# Minibinder mutations against a clostridial ribonuclease P protein

The target is the ribonuclease P protein component from Clostridia, possibly a single domain of it.

Target sequence: MSESKHPLALGRKYSLGSNRQHQYVYRKGKSFPGRHLVLIYLKGRDLRLGVSASSKVGNAVVRNRIRRYMREDFRHVKNQLKCGRYILLARTSAPEAGHQALTRDLRAVLERAKLFRDS

Starting binder sequence: DDEERAFPKFAELIVAEVDEAREERRKGLIKSKKAMREVVWRRLEKYARKNGYSGALEKFADVLKRFLNVLVQ

Structure prediction before any mutation:
Amino acid sequence: MSESKHPLALGRKYSLGSNRQHQYVYRKGKSFPGRHLVLIYLKGRDLRLGVSASSKVGNAVVRNRIRRYMREDFRHVKNQLKCGRYILLARTSAPEAGHQALTRDLRAVLERAKLFRDS
Amino acid sequence: DDEERAFPKFAELIVAEVDEAREERRKGLIKSKKAMREVVWRRLEKYARKNGYSGALEKFADVLKRFLNVLVQ
């Protein structure tokens, strides 16, 4: 199966691009803290994702793993979400909590923020 | 360009430093939410000085302080 044909893949067109775009989301968006991550959301007509993990979350291997988990979890729900720009920031508890807890936390935060589309 | 790269690092660091400050408050080392915000901000200033980002921190201070306030609530 080709990566370019995976129906849930987050391609380059769904990535939040520049650091200026990140800054704008922080400035105008709303923040929704979870147990293991923080969501920042800005309403908009596109669908973009940025993921972040501080050096205090862990070394480069750990940070890359946590960012991958957050991207994977978002990819699986993105077609159910309202359009807009999403930033996910890992908290220091994320590595020990594991992927399952992070998945649950993302869903809970998205539900609390009312970001799942109504039919 | 260096300013733009600094902003996500500040936001990441705020999240991590709030987590650390919460633990310090649980242990009685920090006495209040106000003190938590002050400690976290001071750590951000130290990071900015060490890395040459003091100007960027000043430029983004209002948005970063608002973000910090949400996390400390």

All structures and changes in binding described here are computed predictions, with no laboratory measurement behind them.

## Trial 1

The binder mutations L13->I/A16->V/F67->Y weaken the modelled interaction, and the starting binder remains the working design. Originally, L13 and A16 in helix 1 lie against target K56, while F67 in helix 3 rests on target Y26, I40 and L89. The variant cannot be placed reliably, so contacts offer no explanation. Beta-branched side chains favor helices less, which may contribute.

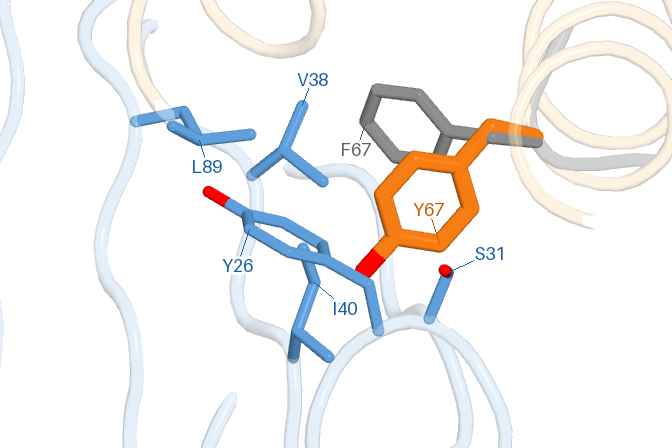
F67->Y beside target Y26, S31, V38, I40 and L89, with the old side chain gray, the new one orange and target residues blue. Dashes in these pictures mark polar contacts in a single prediction; the text counts only contacts that most of the models share.

## Trial 2

With L13->Y/F60->D, the modelled interface is essentially unchanged, and the working design stays. Tyrosine only grazes target K56, where leucine packed. In helix 3, position 60 exchanges packing against target Q23 for a salt bridge to target R27. The gain and losses may offset each other.

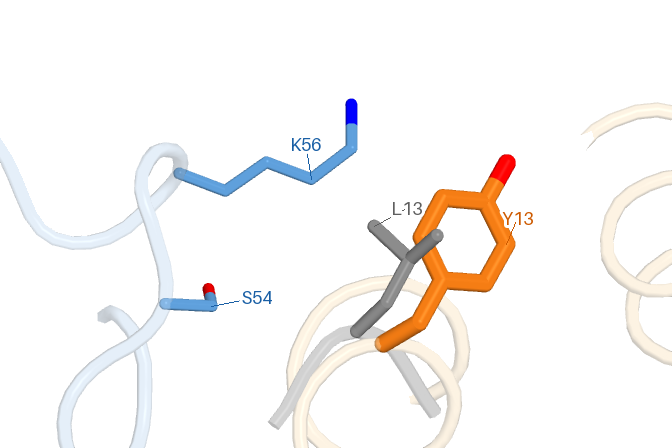
L13->Y near target S54 and K56.

## Trial 3

V63->A/F67->S makes the modelled interface deteriorate, and the pair is dropped. Both helix 3 side chains shrink. A63 still touches target R27 but leaves Y26, while S67 gives up the ring's packing on target Y26, I40 and L89 and merely brushes S31. Binder E12 also loses its hydrogen bond to the target A53 backbone. Poorer coverage of the target surface is a plausible cause.

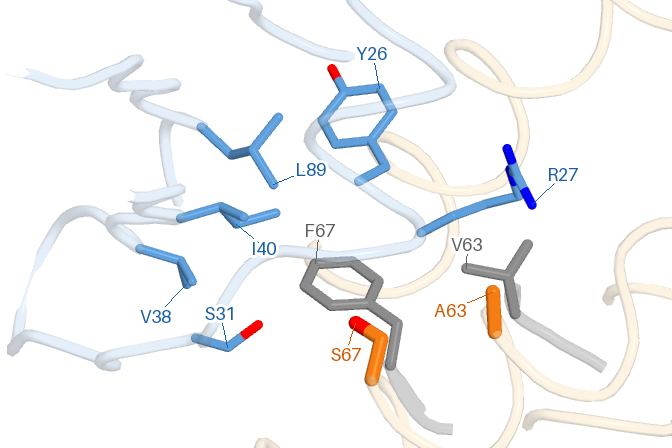
V63->A/F67->S with target Y26, R27, S31, I40 and L89.

## Trial 4

The modelled interaction gets stronger with R22->E/F67->H, which becomes the working design. In helix 1, R22 placed a positive charge near target R91; glutamate removes it without forming a lasting contact. H67 retains the packing on target I40 and replaces that on Y26 and L89 with hydrogen bonds to the Y26 backbone and S31. Nearby, binder R66 gains a hydrogen bond to the target G29 backbone, and binder V70 settles against target S31. Relieved repulsion and a ring able to hydrogen-bond could each help.

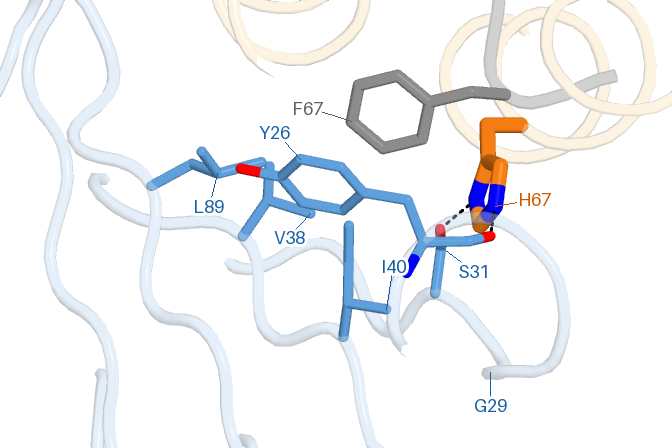
F67->H among target Y26, G29, S31, I40 and L89.

## Trial 5

E3->D/A11->M greatly improves the modelled interface and is carried forward. In the N-terminal loop, E3 hardly reached target Q23, whereas D3 hydrogen-bonds to it through its own backbone. M11 in helix 1 contacts target Y26 as alanine did, and its longer, flexible side chain may cover the ring better. Binder F7 and F60 gain packing on target R27, while binder P8 leaves target N19. Neither mutation can be credited alone.

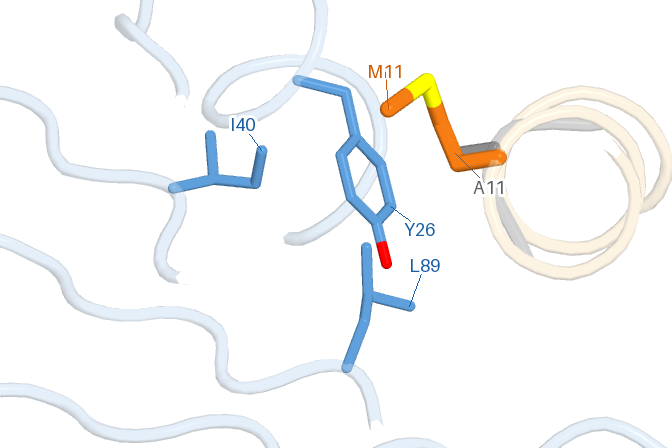
A11->M near target Y26, I40 and L89.

## Trial 6

Under H67->L/V70->Q, the modelled interaction becomes much weaker, so the working design is unchanged. Leucine cannot reproduce the histidine's hydrogen bonds to target Y26 and S31, and it also loses I40. Further along helix 3, Q70 hydrogen-bonds to target S31 but abandons valine's packing on S31 and P33. A bond to S31 from this position apparently does not make up for the losses.

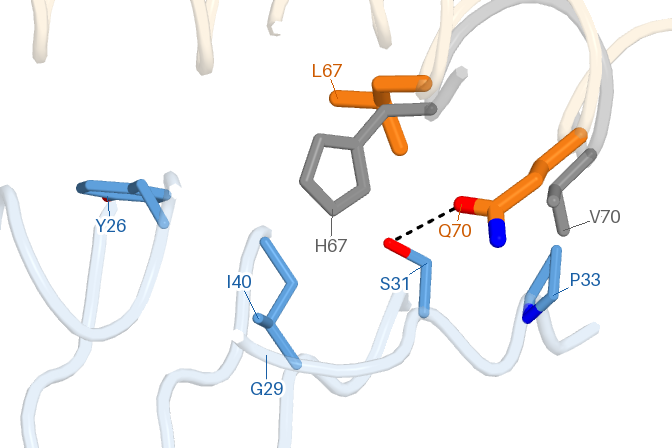
H67->L/V70->Q with target Y26, S31, P33 and I40.

## Trial 7

E12->N/H67->L/V70->N causes a large deterioration of the modelled interface and is discarded. In helix 1, N12 keeps the hydrogen bond to target S52 and the contact with S54, but no longer packs on S52. N70 hydrogen-bonds to target S31 and still touches P33. L67 again only skims target S31, making the loss of histidine a shared suspect with trial 6. Binder D3 and E4 also lose contacts with the target.

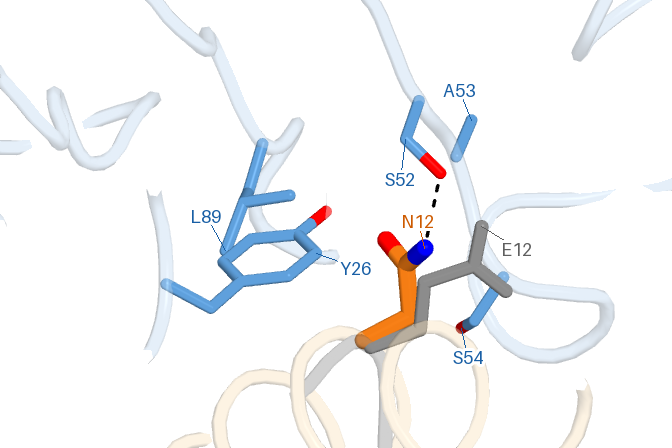
E12->N beside target S52, A53 and S54.

## Trial 8

The modelled interaction weakens sharply with E4->F/D19->I, and neither mutation is kept. In the loop, F4 lies against target N19, R20 and Q23 but cannot form glutamate's salt bridge to R20. In helix 1, D19 paired with target R91 and hydrogen-bonded to the side chain and backbone of T92; isoleucine retains only packing on R91. Nonpolar groups seem poor substitutes for acids facing these arginines.

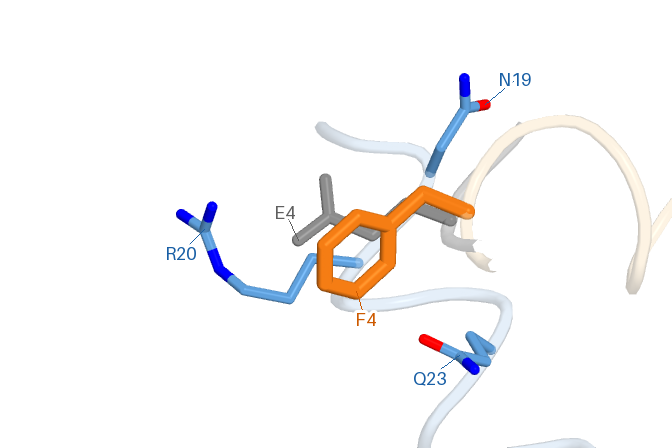
E4->F near target N19, R20 and Q23.

## Trial 9

E4->D/F7->Y, a conservative pair in the loop, weakens the modelled interaction and is set aside. D4 preserves the salt bridge to target R20 and adds a hydrogen bond to Q23, although binder D3 loses its own bond to that residue. Y7 stays on target Q23 and Y26 but leaves R27. These modest shifts do not clearly account for the result.

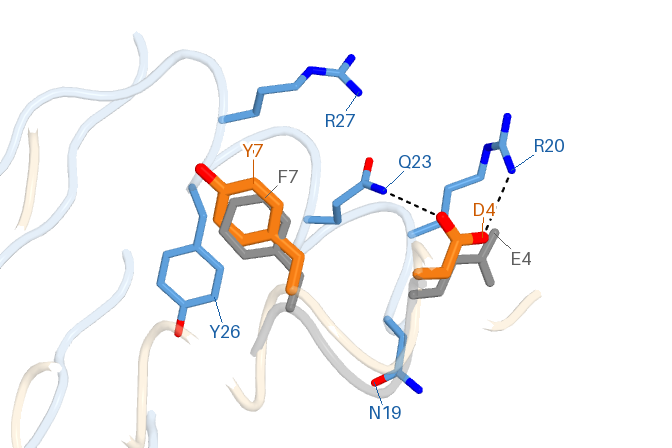
E4->D/F7->Y with target N19, R20, Q23, Y26 and R27.

## Trial 10

With P8->H/D19->M, the modelled interface deteriorates, leaving the working design as it is. H8 in the loop keeps proline's contact with target Y26, hydrogen-bonds to it and reaches target H22. M19 spreads over target R91, T92 and S93 but loses aspartate's salt bridge and hydrogen bonds. Binder E22 now pairs with R91, yet the variant still falls short. Together with trial 8, this suggests that the short, anchored carboxylate at position 19 is valuable.

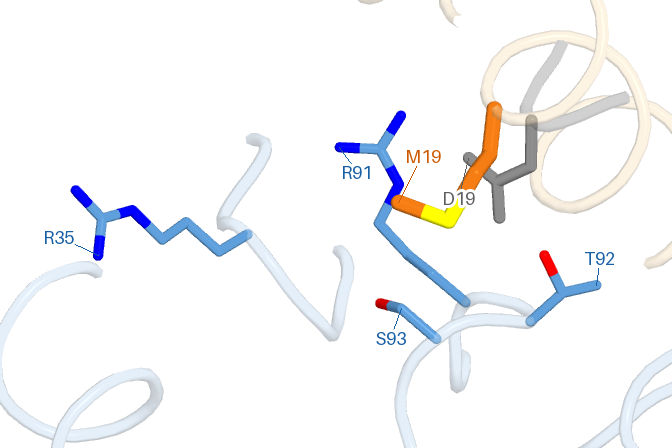
D19->M near target R35, R91, T92 and S93.

## Trial 11

H67->M/V70->I makes the modelled interaction far weaker and is not adopted. I70 covers target S31 and P33 just as valine did. M67 packs on target S31 and I40 but lacks the hydrogen bonds to S31 and the Y26 backbone. Since position 70 keeps its partners, those missing bonds are the likelier cause, although contacts from binder D3, E4 and P8 also disappear.

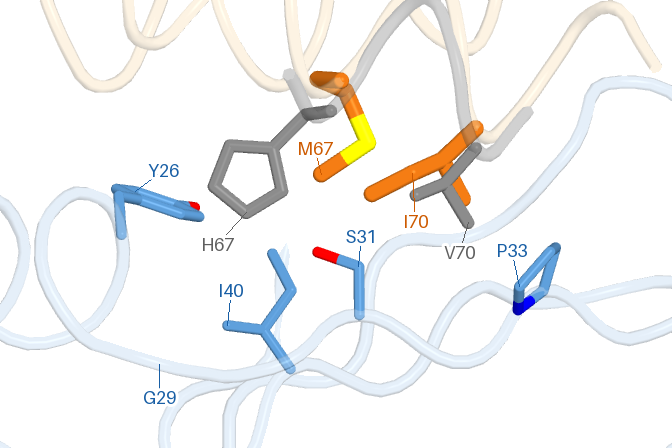
H67->M/V70->I with target Y26, S31, P33 and I40.

## Trial 12

A steep deterioration of the modelled interface follows Y53->L/H67->F, and the working design stands. Binder position 53 in helix 3 has no persistent target contact with either residue, though it could affect the fold. The restored F67 packs on target S31, V38 and I40 without hydrogen bonding, and binder D3 and E4 lose contacts. A ring alone seems insufficient, supporting a role for histidine's nitrogens.

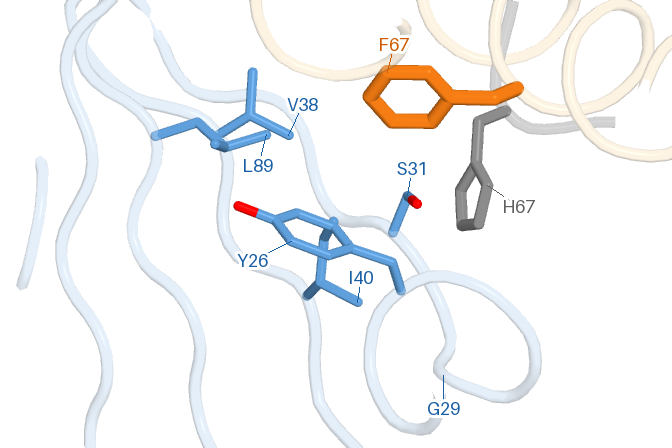
H67->F among target Y26, S31, V38, I40 and L89.

## Trial 13

E4->K/A16->L leaves the modelled interaction much weaker and is rejected. The charge reversal turns a salt bridge with target R20 into a close approach of positive charges. L16 touches target K56 as alanine did, but helix 1 loses the E17 salt bridge to K56, along with the packing of E12 on target S52 and V15 on target L89. Both repulsion and crowding by the larger leucine are plausible.

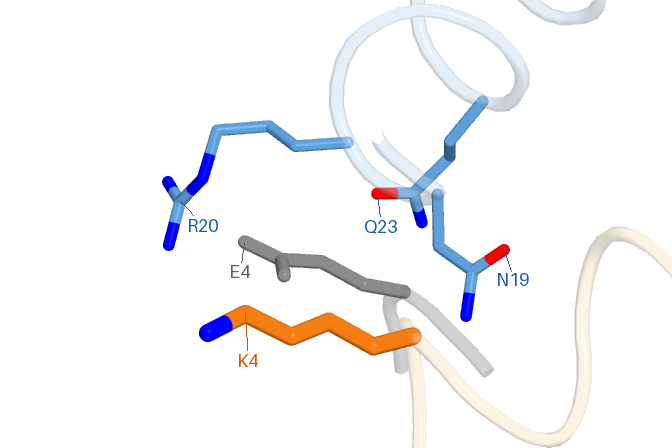
E4->K near target N19, R20 and Q23.

## Trial 14

The modelled interface deteriorates markedly with P8->Q/E12->S/V18->Y, so none is retained. Q8 moves from target Y26 to N19 and H22, hydrogen-bonding to N19. S12 still touches target S54 but loses the hydrogen bond and packing at S52, probably because it is too short. Position 18 in helix 1 stays at the fringe of target R91 as either valine or tyrosine. Binder F7 and F60 also leave target R27.

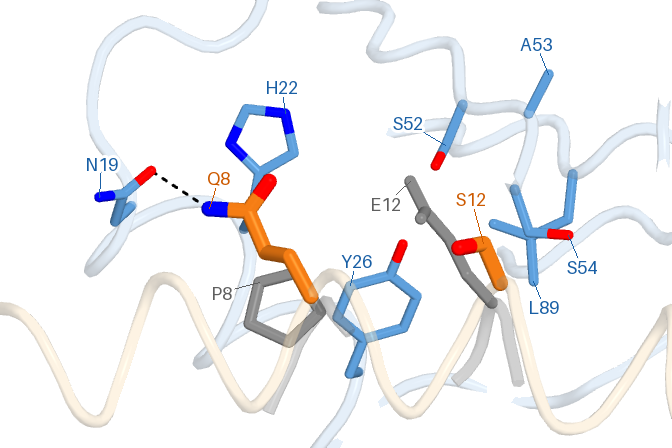
P8->Q/E12->S with target N19, H22, Y26, S52 and S54.

## Trial 15

F7->R/I14->M/F60->Q strengthens the modelled interaction and gives the new working design. R7 surrenders phenylalanine's packing on target Q23, Y26 and R27. Position 14 in helix 1 has no stable target contact before or after, and Q60 leaves target R27 and only brushes Q23. Binder D3 and E4 also lose their bonds to target Q23 and R20, respectively. The mutated residues' own contacts therefore do not explain the gain. It may come from better seating of the helices, since binder M11 now packs on target L89, L13 on K56 and V63 on Y26.

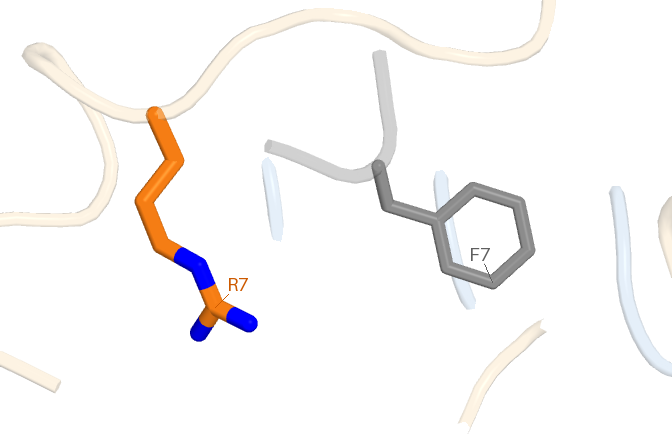
F7->R, with the old binder laid onto the new pose and no target residue close enough to draw.

## Trial 16

With P8->E/R66->H, the modelled interaction gets far weaker, and the working design is kept. R66 in helix 3 hydrogen-bonds to the backbone of target Y26, R27 and G29, at the end of a target helix where carbonyls suit a long, positive donor. The shorter histidine makes no lasting contact, which probably explains much of the loss. E8 only skirts target N19, Q23 and Y26, where proline had no consistent partner. Binder M11, V63 and V70 each lose some packing.

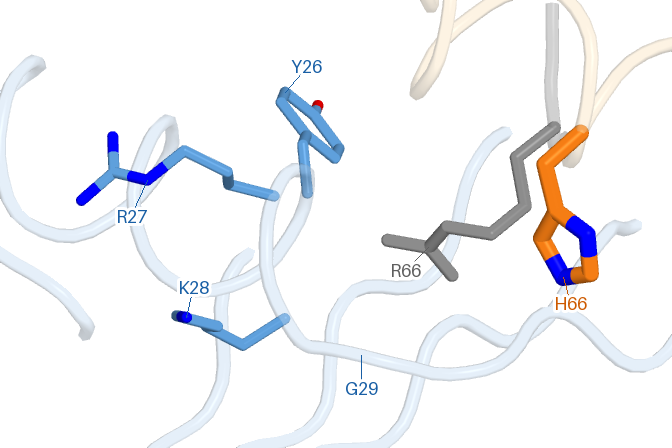
R66->H beside target Y26, R27, K28 and G29.

## Trial 17

A6->E/P8->E makes the modelled interface deteriorate and is not carried forward. Loop position 6 remains free of stable target contact. Unlike proline, E8 engages the target, hydrogen-bonding to H22, Y26 and, through its backbone, Q23. Binder E4 and R7 gain contacts too. However, binder V63 and R66 lose their hold on target Y26, and binder L71 leaves target P33. The loop may be engaging at the expense of helix 3.

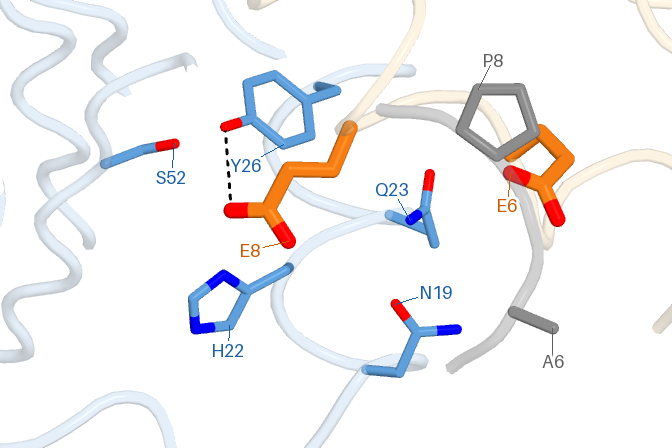
A6->E/P8->E near target N19, H22, Q23 and Y26, with the old binder laid onto the new pose.

## Trial 18

The modelled interaction weakens with M11->P/Q60->F/H67->F, and the working design stays. P11, a poor helix former, keeps target Y26 but loses L89. F60 packs on target Q23 and Y26, and F67 trades histidine's hydrogen bonds for packing on target S31, V38, I40 and L89. The binder shifts, and its R66 loses the bonds to the target Y26 and G29 backbone. Added aromatic packing apparently fails to compensate.

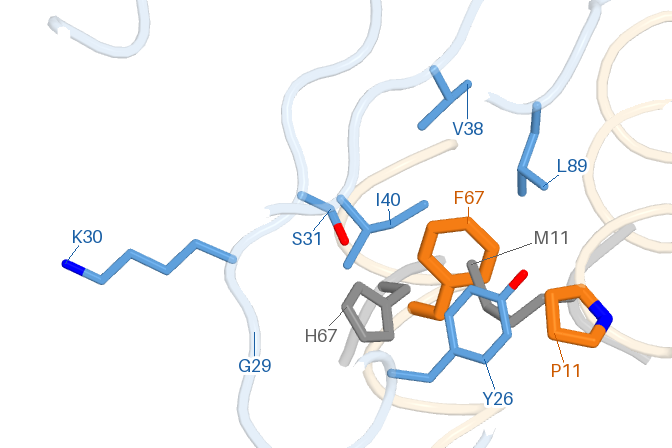
M11->P/H67->F with target Y26, S31, V38, I40 and L89.

## Final design and target preferences

The best design comes from trial 15 and carries E3->D/F7->R/A11->M/I14->M/R22->E/F60->Q/F67->H. Its interface is predicted with confidence, and its modelled interaction is far stronger than that of the starting binder.

Final sequence: DDDERARPKFMELMVAEVDEAEEERRKGLIKSKKAMREVVWRRLEKYARKNGYSGALEKQADVLKRHLNVLVQ

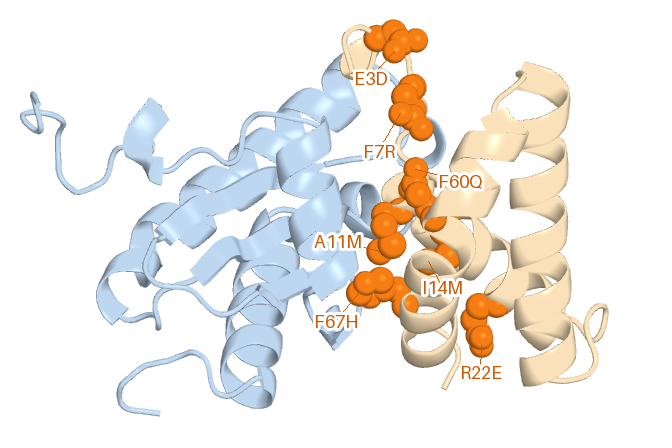
The final complex, with the target pale blue, the binder pale orange and side chains that differ from the start as orange spheres.

The predictions favor a binder that combines nonpolar packing with precisely placed polar groups, although mutations were always tried in combination and individual roles are inferred. In helix 3, they favor histidine at 67 for hydrogen bonds to target S31 and the Y26 backbone, and arginine at 66 for the backbone of Y26, R27 and G29. Aliphatic residues flank this pair: V63 on target Y26 and R27, V70 on S31 and P33, and L71 on P33 and V38.

In helix 1, the favored arrangement places nonpolar M11 on target Y26 and L89, and V15 on V38 and R91. E12 reaches target S52 to S54, and D19 engages R91 and T92. L13 and a small A16 lie against target K56, which pairs with binder E17 and E20.

The predictions disfavor nonpolar replacements at binder positions 19 and 67, shorter side chains at 12 and 66, and positive charge facing target R20 or R91. Extra contacts from the N-terminal loop are no reliable gain, and appear less important than keeping both helices seated.